# Mutating a minibinder against a MoaD/ThiS family protein

The target was a MoaD/ThiS family protein from Micrococcales, and the binder was a helical protein of 77 residues.

Target sequence: MTSRPSGTALTSVNVTVRYWASARAVAGCDSERLDVHAGVNVGVQVGGAQIGSENVGSVNVGDVLAAAAAAHTGLSVVLDVSTILLDGRAVTASEPLTEGAILEVLPPFAGG

Starting binder sequence: DIIDNLEAFADDMDPYYPEERKELDKIIAALKSGSPDAKRKFRRAWRKLRRALRSHGLTGFIEYIDEQFEALERLLQ

The predicted pose of the binder on its target:
Amino acid sequence: MTSRPSGTALTSVNVTVRYWASARAVAGCDSERLDVHAGVNVGVQVGGAQIGSENVGSVNVGDVLAAAAAAHTGLSVVLDVSTILLDGRAVTASEPLTEGAILEVLPPFAGG
Amino acid sequence: DIIDNLEAFADDMDPYYPEERKELDKIIAALKSGSPDAKRKFRRAWRKLRRALRSHGLTGFIEYIDEQFEALERLLQ
Repeated sequence: MTSRPSGTALTSVNVTVRYWASARAVAGCDSERLDVHAGVNVGVQVGGAQIGSENVGSVNVGDVLAAAAAAHTGLSVVLDVSTILLDGRAVTASEPLTEGAILEVLPPFAGG
Repeated sequence: DIIDNLEAFADDMDPYYPEERKELDKIIAALKSGSPDAKRKFRRAWRKLRRALRSHGLTGFIEYIDEQFEALERLLQ
């Protein structure tokens, strides 16, 4: 049974992000819920924006990390060196998300 | 520093995984002690921590912990 949402649900996903250790200190919270939209990745596309100013792809881990970095000064540096778990599995930025997913940000113990 | 990072991690672990926090505390104590048996105590507590995490099905967390502690163990000489 594949009752796909009428297309509007593809534009945002609610996720919980948990921040451990130094990531918590930089974020200023131990966890937060984010409504994440598939963003326009201007710095990634050499030939310009994808389809105009809209993103037609699904939300992935990278979109969540970008939203988190935008919300918290200095967090992007920590995210760049951290292991990211999605629902208990180590993942890369390209991994797609589902509604209600939990991301965990685990910075290294040595150096950061 | 490394000890500060581990103590912060232990504090964050406590609300979710209090038994695991106790083993992490032993790891921190071993690193701080400088005693001749620090490496043995570190490895023993690490083994117990891994076992506790496995009982909760936290495989990605175990992979992370193993990577971090393998690096830390090399510093214990």

The site on the target combined a largely hydrophobic strand surface (W20, T83, L85, L106), a loop running from P107 to G111, and the basic residues R18 and R24. The binder met it mainly with helices 1 and 4, laying F9, F61 and Y64 against the strands and gathering side chains from both helices around target F109.

All structures and changes in binding described here came from prediction, and none was measured. Each variant was compared with its parent, the best design up to that point.

## F9I and F61R

Replacing binder F9 with isoleucine and F61 with arginine was predicted to weaken binding greatly. In the parent, F9 on helix 1 and F61 on helix 4 both lay against target W20 and L106. The variant could not be placed reliably, but shrinking one ring and exchanging the other for a charge probably disrupted this hydrophobic cluster. The parent was kept.

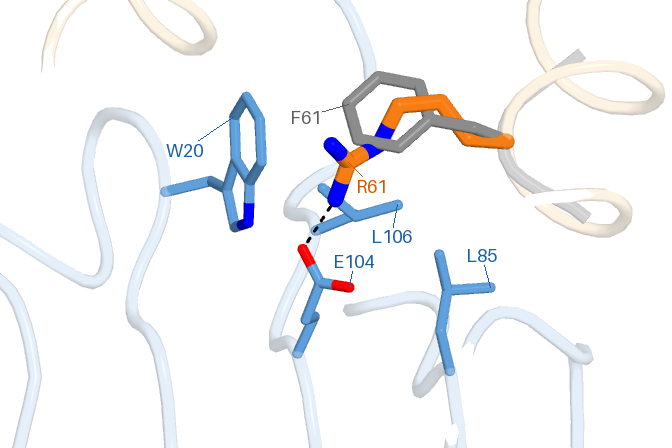
F61R beside target W20, L85, E104 and L106, with the old side chain gray, the new one orange and target residues blue. These views use one predicted model apiece and draw its polar contacts as dashes; the text follows the consensus of the predictions, so the two can differ.

## Y64T and Q68K

With Y64T and Q68K in helix 4, predicted binding was weaker, and both were dropped. Binder Y64 had spanned target T83, L106, P107 and F109, whereas threonine reached only F109. Binder K68 preserved glutamine's hydrogen bond to the target F109 backbone but lost contact with P108. Reduced coverage of the strands and loop was a likely cause.

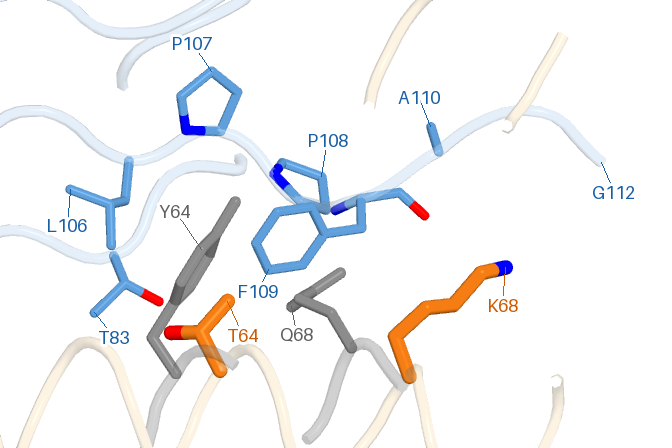
Y64T and Q68K with target T83, L106 and loop residues including P107, P108 and F109.

## F9Y and F61Y

The pair F9Y and F61Y was predicted to be highly damaging and was discarded. Each mutation merely added a hydroxyl to a ring that had rested against target W20 and L106, yet no dependable model of the complex emerged. Burying a hydroxyl without a good partner is costly, which may have mattered at either position.

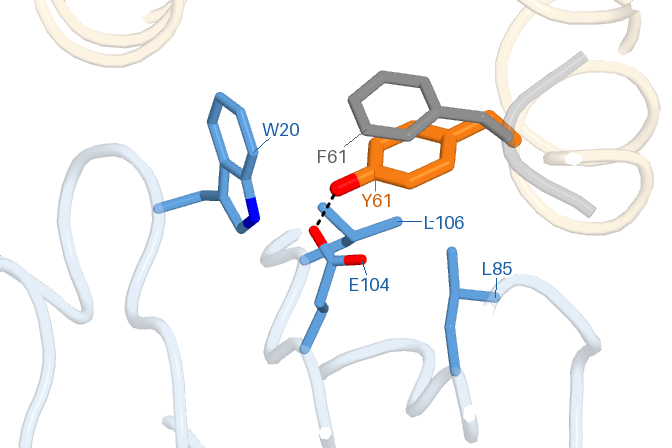
F61Y among target W20, L85, E104 and L106.

## M13E and Q68K

Combining M13E in helix 1 with Q68K made the modelled interaction much weaker, so the parent stayed. Binder M13 had grazed target W20, while glutamate grazed target D30, a like charge. Binder K68 this time lacked the hydrogen bond to target F109.

Nearby, binder D12 lost its packing against target W20 and R24 and its hydrogen bond to A21. New hydrogen bonds from binder Y17 to target R18 and E104 apparently did not compensate. The added acid may have unsettled helix 1, although its effect was not isolated.

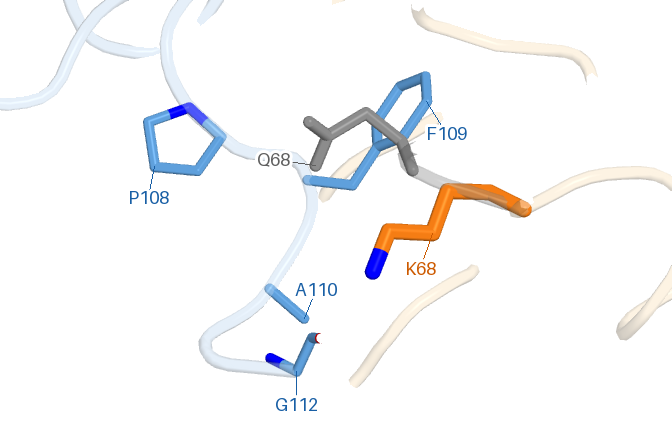
Q68K beside target P108, F109, A110 and G112.

## D12N and Y64R

Together, D12N and Y64R were predicted to diminish binding sharply, and neither was retained. Binder N12 hydrogen-bonded to the backbone of target Y19 and A21 but, being neutral, lost aspartate's salt bridge to target R24. Binder R64 formed hydrogen bonds with target V81 and T83 while giving up tyrosine's contacts with L106, P107 and F109. Extra hydrogen bonds seemed a poor trade for a charge pair and aromatic packing.

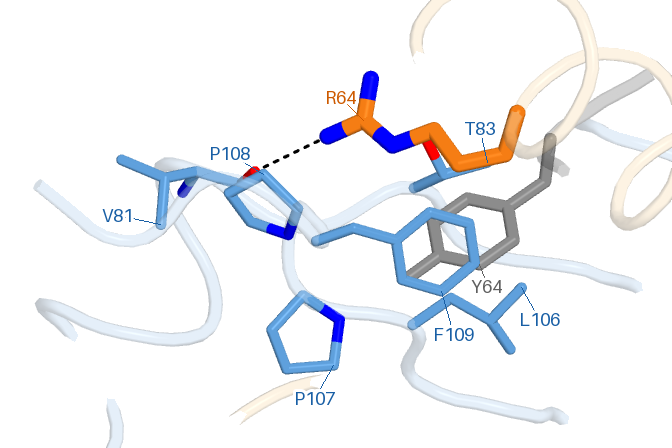
Y64R with target V81, T83 and L106 through F109.

## Y64F and L72M

The helix 4 mutations Y64F and L72M were predicted to strengthen binding. Binder F64 lost tyrosine's hydrogen bond to the target P107 backbone, but kept the ring's packing and added target P108. Binder M72 touched target F109, as leucine had. Elsewhere, binder F61 gained contact with target E104, and binder I65 with target F109.

Removing the hydroxyl may have let the helix settle more snugly, though methionine could also have contributed. This variant became the parent.

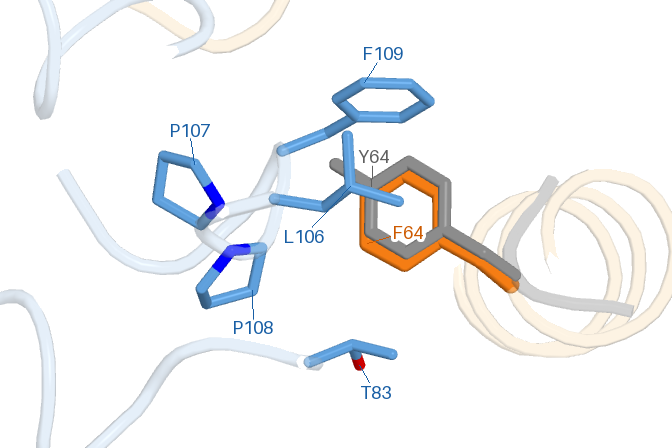
Y64F against target T83 and L106 through F109.

## M13R and F61L

Predicted binding was weaker with M13R and F61L, which were set aside. Binder R13 made fuller contact with target W20 than methionine had. However, binder L61 reached only target L106, where phenylalanine had also covered W20, L85 and E104. This suggested that hydrophobicity alone was insufficient at position 61, and that the ring's breadth mattered.

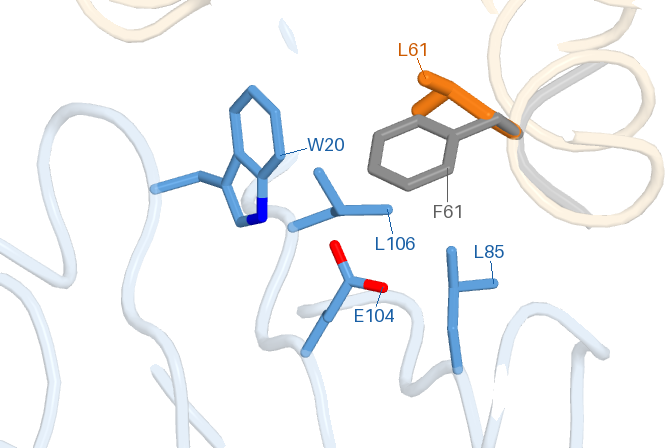
F61L with target W20, L85, E104 and L106.

## R51D, E63D, F64Y and M72L

A variant carrying R51D, E63D, F64Y and M72L was predicted to diminish binding and was not kept. Binder position 51, in helix 3, had no lasting target contact, and E63D removed only a glancing one with target A90. The other two mutations restored starting residues. Binder L72 still met target F109, while Y64 regained its hydrogen bond to target P107 and lost P108. Binder F61 also lost target E104. Undoing the earlier packing gains plausibly explained the result, though the aspartates could have played a part.

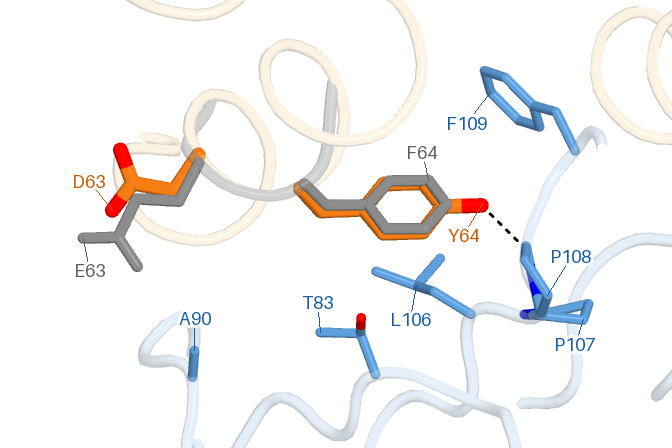
F64Y and E63D with target T83, A90 and L106 through F109.

## D12K and Y16F

The modelled interaction got weaker with D12K and Y16F in helix 1, leaving the parent in place. Binder K12 lay against target Y19 and W20, but lacked aspartate's salt bridge to R24 and hydrogen bond to A21. Binder F16 lost the contact that tyrosine had made with target R18. A positive charge probably suited this arginine-bearing part of the target poorly.

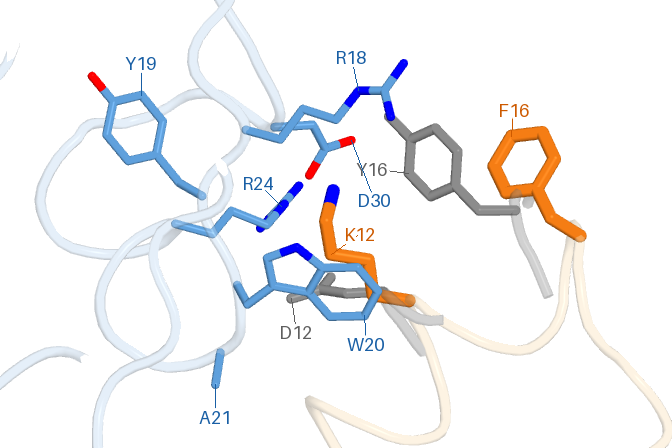
D12K and Y16F near target R18, Y19, W20, A21 and R24.

## N5S, M13L, F61R and F69Y

Introducing N5S, M13L, F61R and F69Y was predicted to be severely damaging, and all four were dropped. Binder R61 formed a salt bridge with target E104 and still touched L85, but abandoned W20 and L106. Binder S5 lost asparagine's hydrogen bond to the target F109 backbone, Y69 lost phenylalanine's packing on that same residue, and binder L13 had no persistent contact. No single cause could be assigned, but the new salt bridge did not rescue the combination.

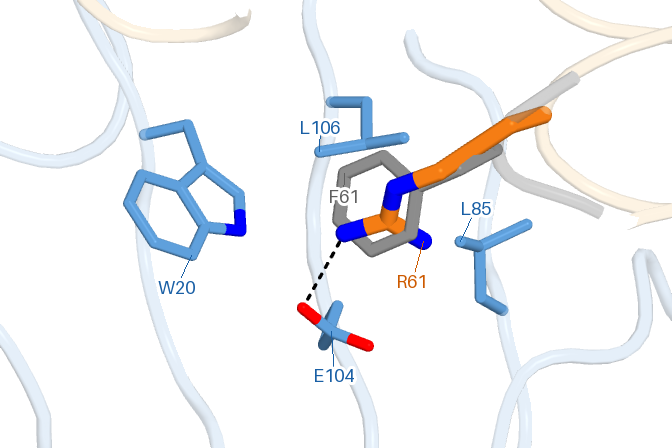
F61R alongside target E104, W20, L85 and L106.

## Y16E and A52S

Y16E and A52S were predicted to boost binding, and both passed into the new parent. Where binder Y16 had simply leaned against target R18, glutamate formed a salt bridge with it. Binder position 52, in helix 3, made no stable target contact before or after. The new charge pair was therefore the likelier source of the gain, which came even though binder F9 lost contact with target L106.

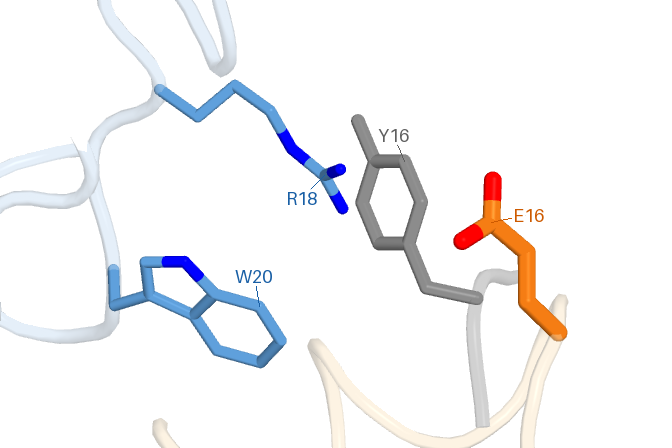
Y16E beside target R18 and W20.

## F9L and G60L

With F9L and G60L, predicted binding was far weaker, so the parent was unchanged. Binder F9 had contacted target W20 and F109, and binder G60 in helix 4 had shared a backbone hydrogen bond with target G88. The variant's placement was too uncertain to read contacts from. Leucine may have filled the ring's space poorly at position 9, crowded the close backbone approach at position 60, or both.

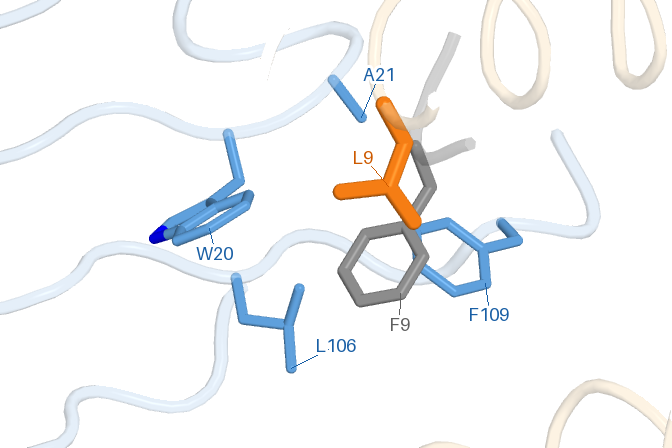
F9L with target W20, A21, L106 and F109.

## S33A and F64Y

Pairing S33A with F64Y was predicted to weaken binding, and neither was carried on. Binder position 33, in helix 2, did not engage the target. Binder Y64 again gained the hydrogen bond to target P107 at the expense of P108. Binder F61 lost target E104, and binder I65 and F69 lost target F109. This was the cleanest comparison of the two rings at position 64, and it suggested that the packing allowed by phenylalanine outweighed tyrosine's hydrogen bond.

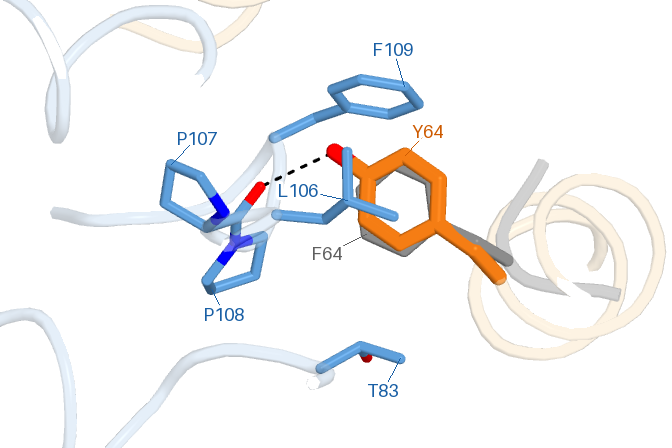
F64Y against target T83, L106, P107, P108 and F109.

## D4A, K39L, T59Q and I65L

The combination of D4A, K39L, T59Q and I65L was predicted to be advantageous, and it became the parent. Binder positions 4 (helix 1) and 39 (helix 3) had no sustained target contact. In helix 4, position 59 still only brushed target G88, and L65 met target F109 as isoleucine had. Binder I2 gained contact with F109 too. A better fit around that ring was possible, but the contacts did not clearly explain the gain.

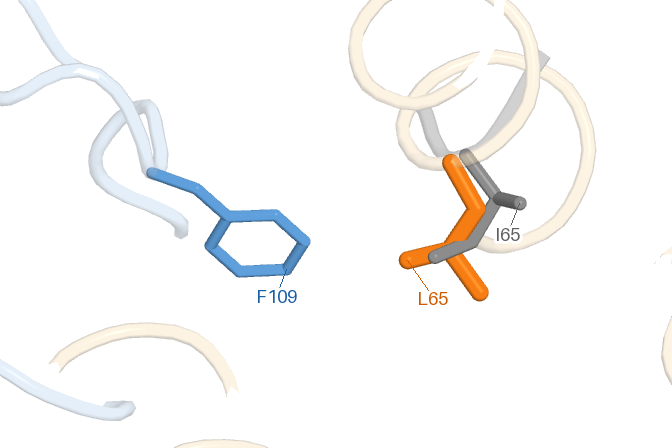
I65L next to target F109.

## F9Y and L65I

F9Y with L65I made the modelled interaction weaker, and the parent stood. Binder Y9 kept target W20 and F109, added A21 and hydrogen-bonded to the P107 backbone. Binder I65 still touched target F109, but binder F61 lost target E104. The hydroxyl may have found its partner at some cost to neighbouring packing, although the reversion at position 65 could equally have been responsible.

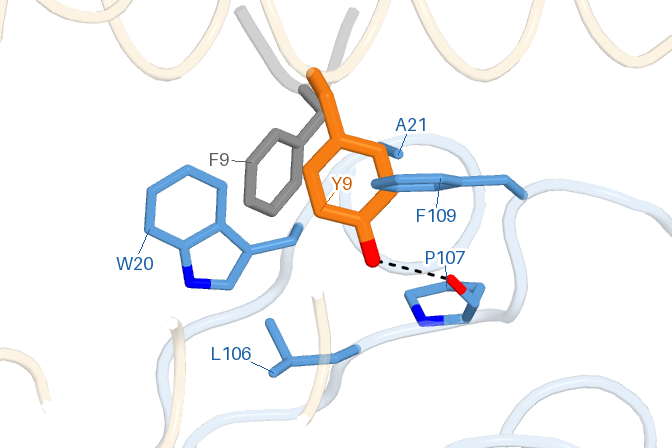
F9Y among target W20, A21, L106, P107 and F109.

## F9R, D12M, E16W and L65M

The set F9R, D12M, E16W and L65M was predicted to diminish binding drastically and was rejected. No trustworthy bound arrangement was obtained. The mutations removed the acids that had paired with target R24 and R18, put a charge where a ring had met target W20 and F109, and altered another neighbour of F109. Both charge matching and hydrophobic packing probably suffered.

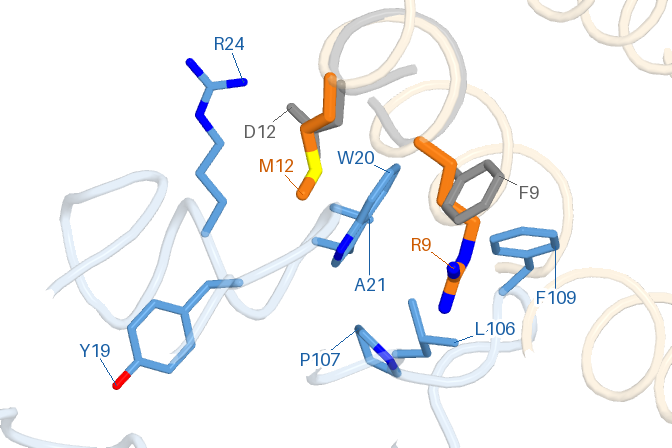
D12M and F9R, with the variant laid onto the parent's pose, near target W20, A21, R24, L106 and F109.

## The final design

The best design overall was the variant that introduced D4A, K39L, T59Q and I65L, having inherited Y64F, L72M, Y16E and A52S. Its predicted binding was far stronger than that of the starting design, and its interface was modelled with confidence.

Final binder sequence: DIIANLEAFADDMDPEYPEERKELDKIIAALKSGSPDALRKFRRAWRKLRRSLRSHGLQGFIEFLDEQFEAMERLLQ

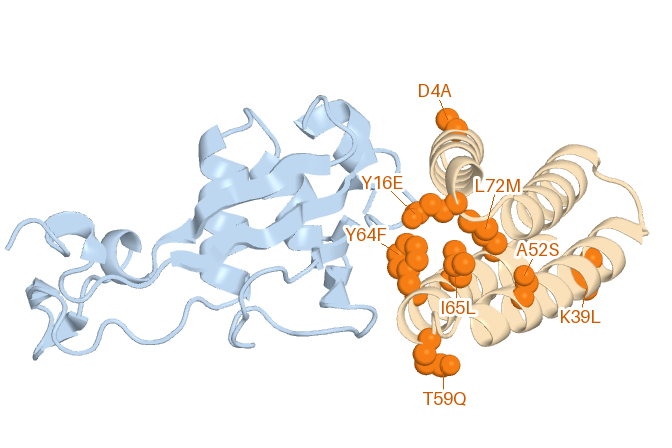
The whole final complex, with the target pale blue, the binder pale orange and side chains that differ from the start as orange spheres.

## What this target wants from a binder

The predictions favored phenylalanine at binder positions 9, 61 and 64, together covering target W20, L85, L106 and the P107 to F109 loop. Around target F109, the best design placed hydrophobic binder residues I2, L6, L65 and M72, with the amides of binder N5 and Q68 hydrogen-bonding to its backbone. Acids were favored at binder positions 12 and 16, opposite target R24 and R18. Binder G60 made a backbone hydrogen bond with target G88, where a bulky side chain may not fit.

Because mutations came in groups, these preferences remained inferences. The predictions argued against smaller, charged or hydroxyl-bearing replacements for the three phenylalanines, and against removing the acid at position 12. Variants with a charge at position 13 or lysine at position 68 also fared worse. New polar contacts repeatedly failed to improve predicted binding when they came at the expense of the aromatic packing.